The target is a DUF458 domain-containing protein, possibly just one domain of it: MLKNNTIRTFNNAIISSNDFINRVKELNEEGLDIYIGTDSQVIKEKISIVTCVCFYKKGIKKNQIFYIKKRVPAKRYPTLRSRILFEAYTALEMALEMDPYINGKLTVHLDIGSDPIKCKTAKFEKELRMLVGSQGFGCEIKPNSWASSSIADKFTKS

The starting nanobody, numbered sequentially along its chain: QVQLQESGGGLVQAGGSLRLSCAASGGRFFFHMSAWFRQAPGKAREFAAGINPILDRTDYEDSVKGRFTISRDNAKNTMYLQMNSLKPEDTAVYYCAAVSRVFRESVRDESEYDYWGKGTQVTVSS

Computed backbone of the complex, before any changes:
């Protein structure tokens, strides 16, 4: 994932995969926690998917955000289920690539809701929590999944 | 480095059943697009069963359809092949295969798979 894609900072500057890995190690050593969020949007015949890596700790003023944006043919993932699983598996791919460089907790955020009446995605909660949890990562959904619902979502629309 | 390991092979009488398992070692790994391939003595390796969980697709070689079932257990991070009504023609070395990246389309295409097990022998006696 890291070597095959353009990695950008929050301000859209490009960073090499080696420089990104060094930055990950530095921020983790400074005590920031790591959150990986994915979000996708169908635009015409394409799916725009964003994976962001967010470094955050309450009380530390050195928050940083990095992202990768990809576009794939929309026909590749034609259903709500296939798009939600694509988001989750993409986040897990990033988490597995970053895990060797991290001494702390890594949490995956998913842009799904928990209310089966109000949210079309709620039926996937149990499956996705088990998928993420089986790898030893934290898992959050709406409303606590700010890395996906707020941060990644910002870049899928731009 | 991640490696796949098959288990559950052995000798069985025709009409019998076996369950093959595939697990990963040497690092963190999860199964998404995955398959079983088999190689009978003196033959090329061929597709037996495959799964793409993102697309909710399972696929089977015609000769095993209805008898074999591919599945995954996400909690155990293990892929399975349930083989029922075994025939002498099912005698082969069975290989599990998996992808390293999410963006894969064809479960049948051997070249799509980045990780391979060493194989497990299944022998079906008449």
């Amino acid at each position: 994932m890291l070597k095959n894609n353009t990695i950008r900072t929050f301000n859209n500057a490009i960073i090499s995969s080696n420089d990104f890995i060094n930055r990950v190690k530095e921020l983790n050593e400074e005590g920031l926690d790591i959150y990986i969020g994915t979000d996708s949007q169908v635009i015409k015949e394409k799916i725009s998917i964003v994976t962001c890596v967010c470094f955050y700790k309450k009380g530390i003023k050195k928050n940083q955000i990095f992202y990768i944006k990809k576009r794939v043919p929309a026909k590749r993932y034609p259903t709500l289920r296939s798009r939600i699983l694509f988001e989750a598996y993409t986040a897990l791919e990033m988490a597995l690539e970053m895990d060797p460089y991290i001494n702390g907790k890594l949490t995956v955020h998913l842009d799904i809701g928990s209310d089966p009446i109000k949210c079309k995605t709620a039926k996937f909660e149990k499956e996705l929590r088990m998928l993420v949890g089986s790898q030893g990562f934290g898992c959050e959904i709406k409303p606590n999944s700010w890395a996906s619902s707020s941060i990644a979502d910002k870049f899928t629309k731009s | 480095q991640v490696q796949l390991q098959e288990s559950g092979g052995g000798l069985v009488q025709a009409g019998g059943s076996l369950r093959l398992s595939c697990a990963a070692s040497g690092g963190r790994f999860f199964f998404h697009m995955s398959a079983w391939f088999r190689q009978a003595p003196g033959k090329a390796r061929e597709f037996a069963a495959g799964i793409n969980p993102i697309l909710d697709r399972t696929d089977y070689e015609d000769s095993v359809k209805g008898r074999f079932t591919i599945s995954r257990d996400n909690a155990k991070n293990t892929m399975y092949l349930q083989m029922n009504s075994l025939k002498p023609e099912d005698t082969a070395v069975y290989y599990c295969a998996a992808v390293s990246r999410v963006f894969r389309e064809s479960v049948r295409d051997e070249s799509e798979y980045d990780y391979w097990g060493k194989g497990t022998q299944v022998t079906v006696s008449s």

All structures here are predictions, and every effect on binding is judged by scoring those models rather than by measurement.

What happens with P to Q at position 53 of the binder? This CDR2 proline rests against target Y89, on a helix.

Result: The substitution is predicted to diminish binding, and the starting design remains the current lead. The variant has no reliable placement on the target. A flexible, polar glutamine may be a poor partner for the tyrosine ring.

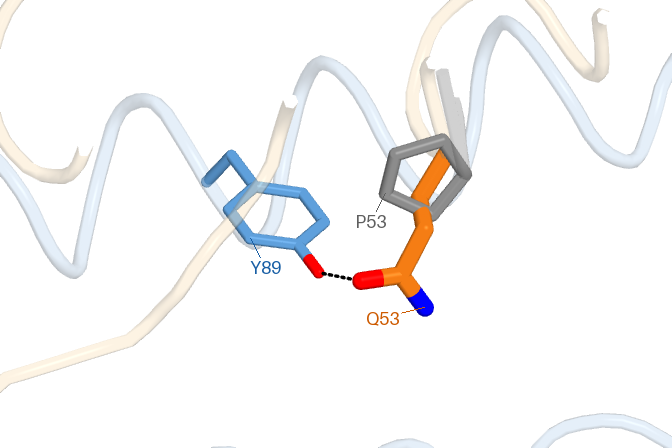
P to Q at position 53 near target Y89, with the old side chain gray, the new one orange and target residues blue. In every panel, a dashed line is a polar contact in that particular model; the text goes by what most predictions agree on, which may be fewer bonds.

How does F to S at position 31 fare? This CDR1 phenylalanine only grazes target Y89.

Result: A large predicted loss, with no dependable model of the complex. So light a contact does not explain it, though the ring may help shape the binder's loop.

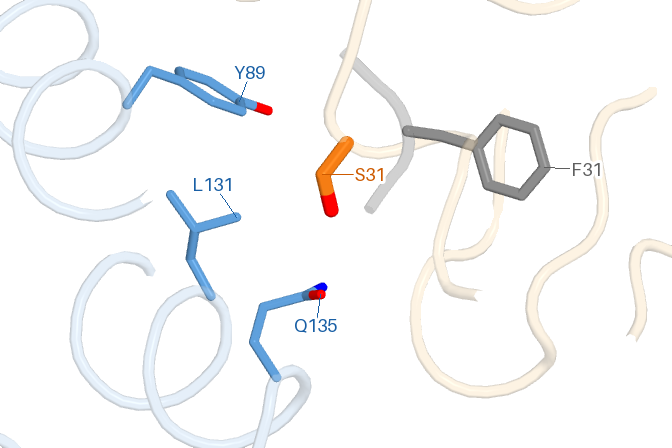
F to S at position 31, with target Y89, L131 and Q135.

What about R to Y at position 28, H to V at 32 and F to V at 103 together? Binder R28 lies against target L96, D99 and F137, forming a salt bridge with D99 and a hydrogen bond to the Q135 backbone. Binder H32 meets target Y89, while F103 in CDR3 covers target K70, V72 and F86.

Result: The trio is far inferior by the score, and its position on the target is uncertain. Losing a charge pair and a broad aromatic contact could both matter, but no single substitution can be blamed.

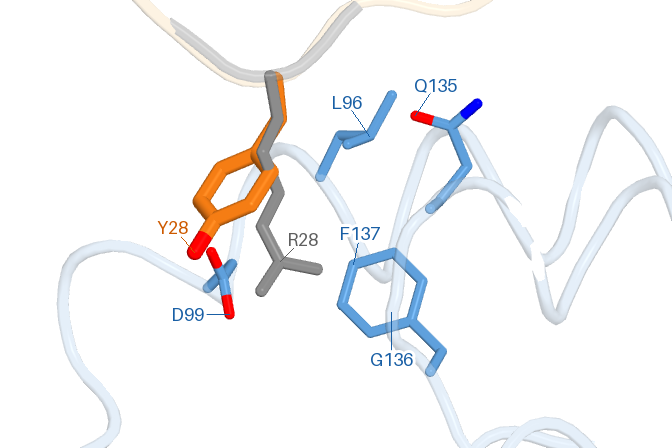
R to Y at position 28, overlaid on the lead's pose near target L96, D99, Q135 and F137.

What comes of P to W at position 53, V to Y at 102 and F to E at 103? Binder P53 touches target Y89, V102 meets target F86, Y89 and E93, and F103 covers the patch around target V72.

Result: Predicted binding is about level, so the lead stands. W53 keeps the Y89 contact. Y102 takes over target K70, V72 and F86 and hydrogen-bonds to K70. E103 forms a salt bridge with K70 but sits near the like charge of target E93. The tyrosine seems to stand in for the lost phenylalanine.

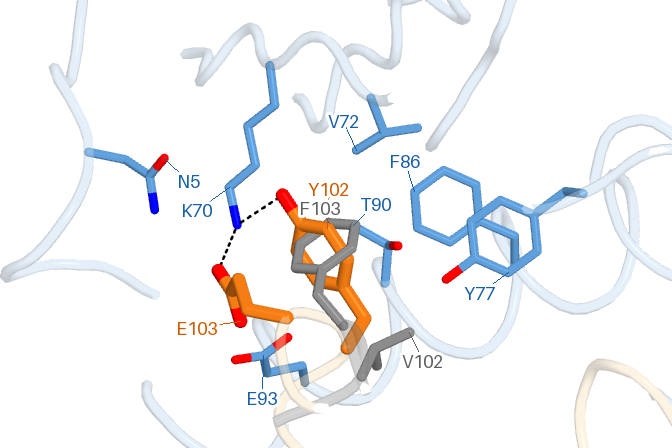
V to Y at position 102 and F to E at 103, with target K70, V72, F86 and E93.

What does V to T at position 102 do by itself? The binder's valine sits against target F86, Y89 and E93.

Result: It is predicted to be harmless, but is not adopted. Threonine gives up E93 and keeps both aromatic neighbors, probably because its branched shape resembles valine's.

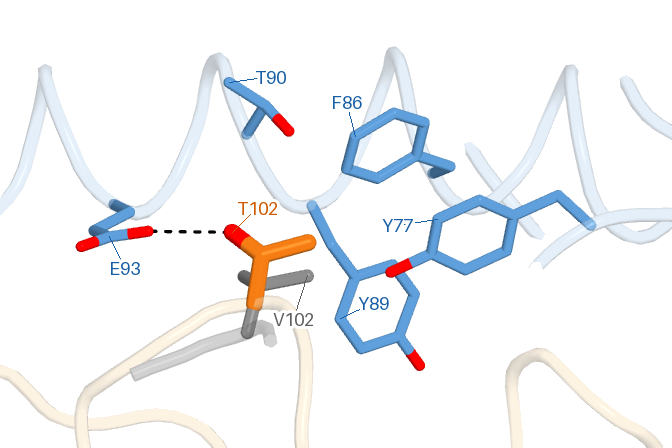
V to T at position 102, with target F86, Y89, T90 and E93.

How about F to I at position 30? This CDR1 ring lies among target Y89, L92, L96 and Q135.

Result: The substitution is predicted to boost binding and becomes the current lead. I30 retains Y89, L96 and Q135. Binder R28 now also leans on target Q135, while binder N74 loses a backbone hydrogen bond to target S134. A more compact hydrophobic side chain may let the loop settle better.

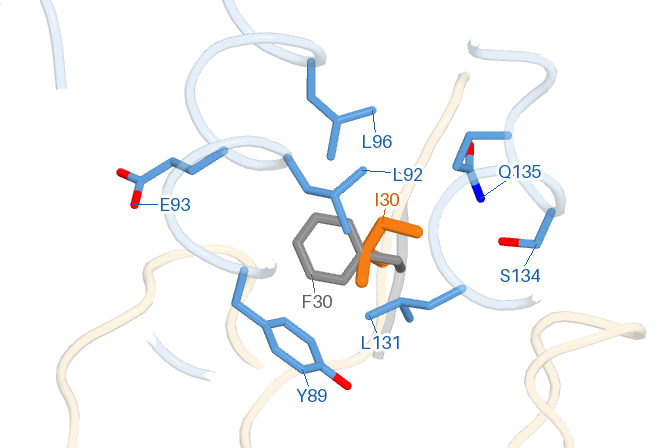
F to I at position 30, with target Y89, L92, L96 and Q135.

What follows from F to D at position 31? The binder's phenylalanine still makes only glancing contact with target Y89.

Result: This is predicted to be very harmful, and the model finds no trustworthy binding position. The lost contact explains little. A changed loop shape or a negative charge near target E93 might contribute.

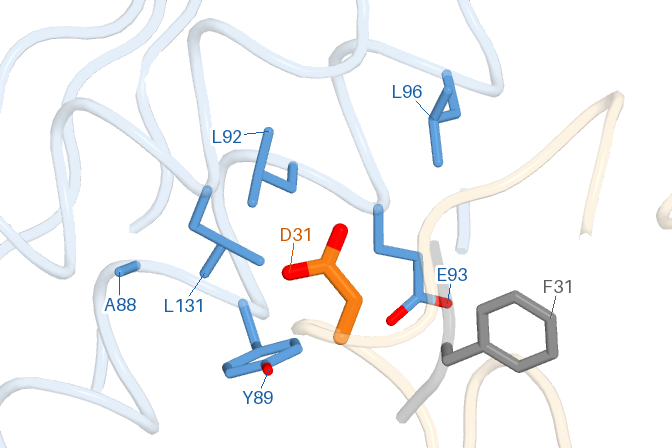
F to D at position 31, overlaid on the lead's pose near target Y89, L92 and E93.

What if F to S at position 31 comes with L to V at 55 and R to T at 101? Binder F31 skims target Y89, L55 rests on target Y77, and R101 just reaches target E93.

Result: A predicted gain, and all three substitutions enter the lead. S31 still skims Y89, V55 keeps Y77, and T101 sits more firmly against E93. Binder I30 loses target L96, and framework R72 loses its hydrogen bond to target Y89. Credit cannot be divided, but the earlier loss with S31 suggests that its effect depends on the surrounding sequence.

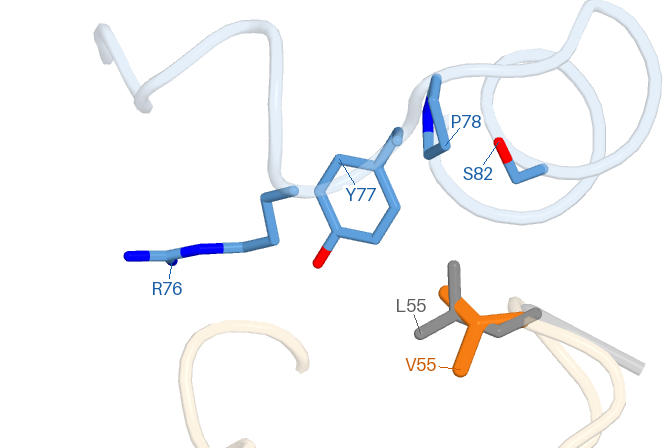
L to V at position 55, with target R76, Y77, P78 and S82.

How does the design take T to Y at position 101? This CDR3 threonine lies against target E93.

Result: The variant is far inferior by the score. Y101 still meets E93, but neighboring V102 loses target F86 and Y89 and its backbone hydrogen bond to E93. Binder F103 picks up target R76 and Y77, suggesting that the bulky ring shifts CDR3 out of place.

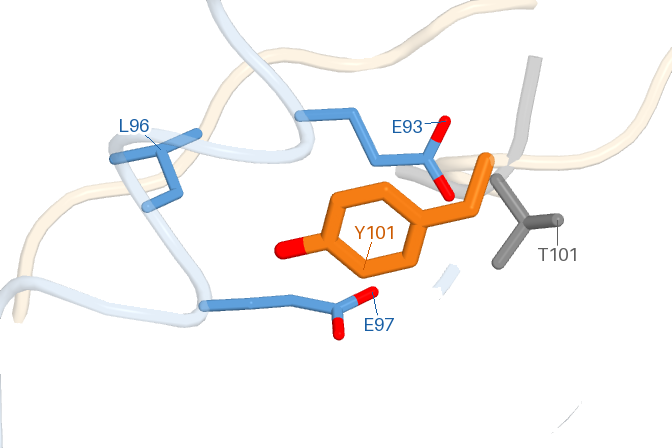
T to Y at position 101, with target E93, L96 and E97.

What is the effect of I to V at position 30? In the current lead, the isoleucine touches target Y89, L92, L131 and Q135.

Result: There is little predicted change, and I30 stays. Valine holds Y89 and Q135 but misses the leucines, so that extra reach appears dispensable.

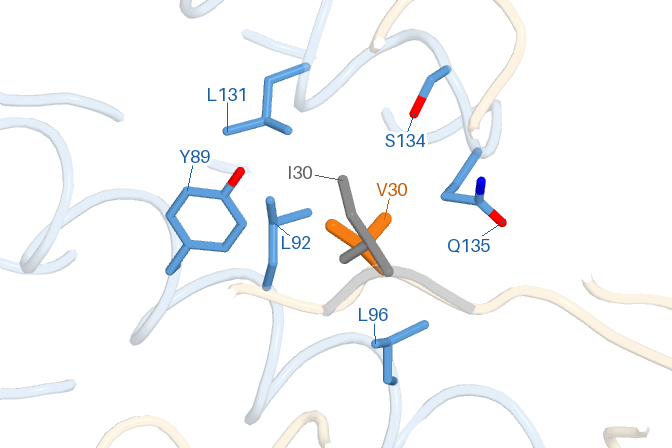
I to V at position 30, with target Y89, L92, L131 and Q135.

What about P to V at position 53? The binder's proline now only brushes target R81, L85 and Y89.

Result: Valine is predicted to be helpful and joins the lead. It sits squarely against Y89, while binder R28 gains target L96 and binder T101 hydrogen-bonds to target E93. A compact nonpolar side chain probably suits the ring better than glutamine does, and replacing proline may also relax the loop.

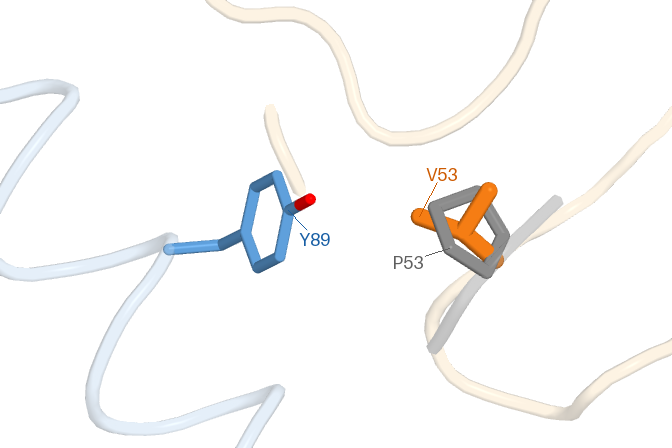
P to V at position 53, beside target Y89.

How does V to W at position 102 turn out? The binder's valine nestles among target F86, Y89 and T90, with its backbone hydrogen-bonded to target E93.

Result: A large predicted loss. Tryptophan touches F86 and E93 but leaves Y89 and T90, and binder T101 loses its hydrogen bond. Crowding is a plausible cause. Tyrosine was tolerated here, but in a variant that also removed the neighboring F103 ring.

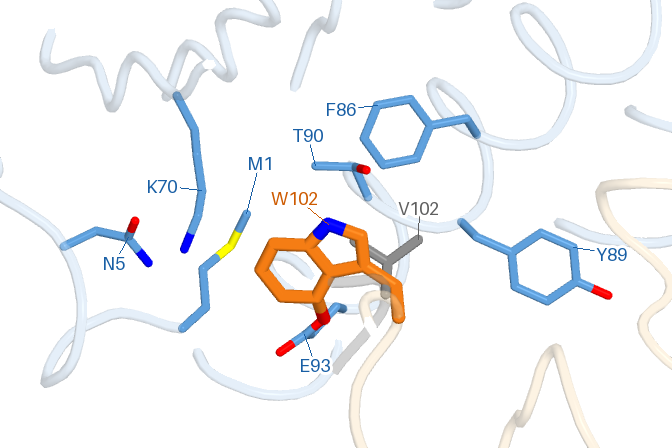
V to W at position 102, with target F86, Y89, T90 and E93.

What happens with E to Y at position 105? This CDR3 glutamate lies along target R76 and forms a salt bridge with it.

Result: The swap is predicted to be neutral, and E105 is retained. Tyrosine keeps the R76 contact, and binder F103 gains target M1. A ring against the arginine may offset the missing charge pair.

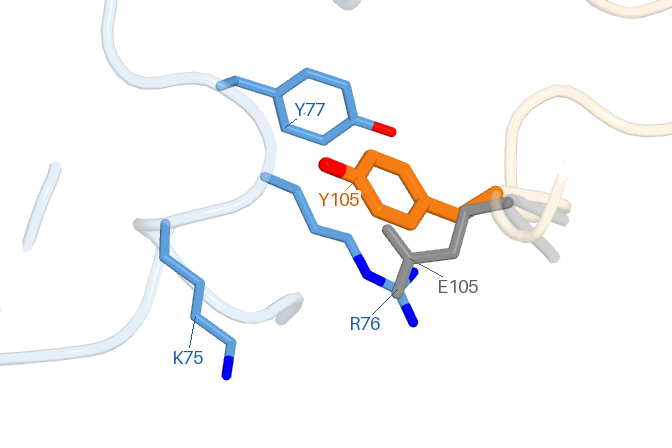
E to Y at position 105, with target K75, R76 and Y77.

What do H to G at position 32, V to F at 53 and T to D at 101 do together? Binder H32 and V53 both touch target Y89, and T101 hydrogen-bonds to target E93.

Result: The set is predicted to diminish binding sharply, leaving no credible docked structure. Glycine removes a side chain from Y89, and aspartate could repel E93, but the effects cannot be separated. Bulk at 53 is not clearly at fault, since tryptophan was tolerated in another combination.

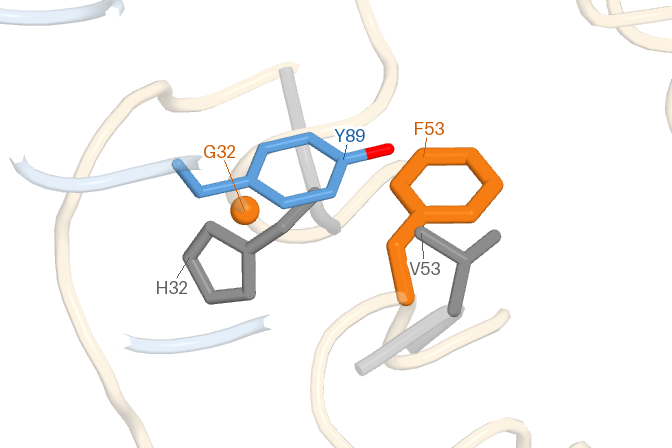
V to F at position 53 and H to G at 32, overlaid on the lead's pose near target Y89.

How does D to G at position 56 fare? This CDR2 aspartate makes marginal contact with target R81.

Result: The score hardly moves, and the lead is unchanged. Glycine has no consistent target contact, suggesting that the aspartate adds little.

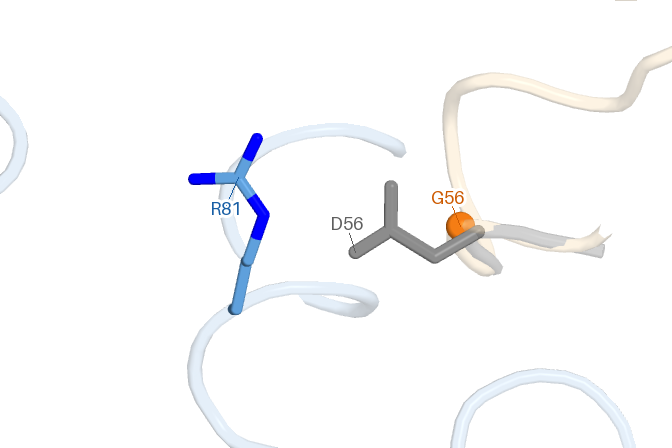
D to G at position 56, near target R81.

What does V to I at position 55 do? The binder's valine rests on Y77, in a target loop.

Result: It is predicted to be harmless, with no gain, so V55 stays. Isoleucine meets the same tyrosine, and the added carbon seems to find nothing more to grip.

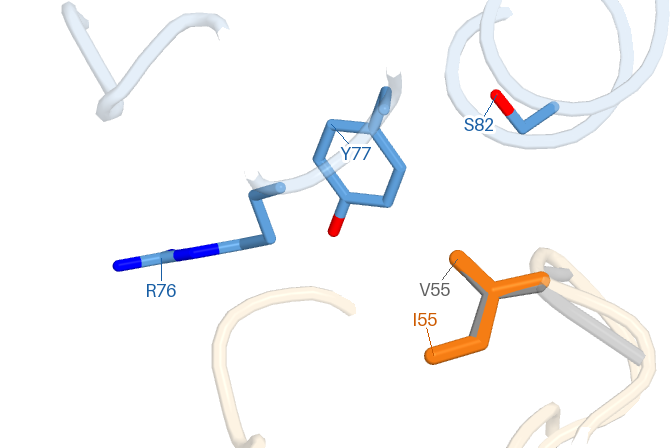
V to I at position 55, with target R76, Y77 and S82.

The best design is the lead from step 11, carrying I30, S31, V53, V55 and T101. It is far superior to the start by the score, with a confidently predicted interface: QVQLQESGGGLVQAGGSLRLSCAASGGRFISHMSAWFRQAPGKAREFAAGINVIVDRTDYEDSVKGRFTISRDNAKNTMYLQMNSLKPEDTAVYYCAAVSTVFRESVRDESEYDYWGKGTQVTVSS

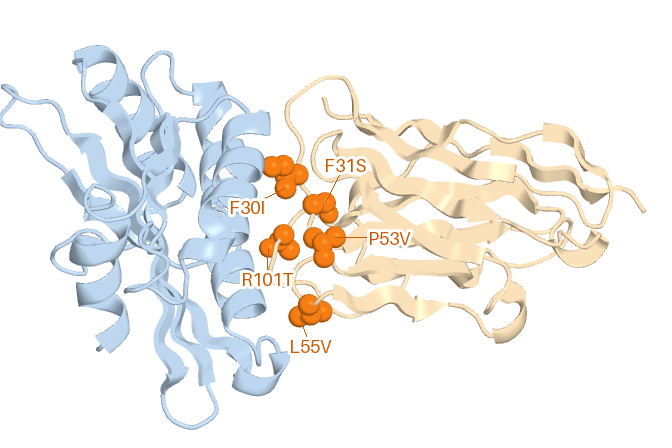
The whole final complex, with the target pale blue, the binder pale orange and the side chains that differ from the start as orange spheres.

The predictions favor a binder that surrounds target Y89 and the neighboring helical surface with mostly compact, nonpolar side chains. That means isoleucine or valine at binder position 30, valine at 53, and valine or threonine at 102, alongside H32. Binder I54, never varied, spans target Y77, S82, L85, F86 and Y89, while an aliphatic residue at 55 covers Y77. The models also support an aromatic ring over target K70, V72 and F86, supplied here by F103.

Around this core, the favored design pairs binder R28 with target D99 and T101 with target E93. Target R76 appears to accept glutamate or tyrosine at binder position 105, and position 56 seems to matter little. The predictions argue against tyrosine at 101, tryptophan at 102 beside F103, glutamine at 53 and aspartate at 31. They support serine at 31 only in combination with other substitutions.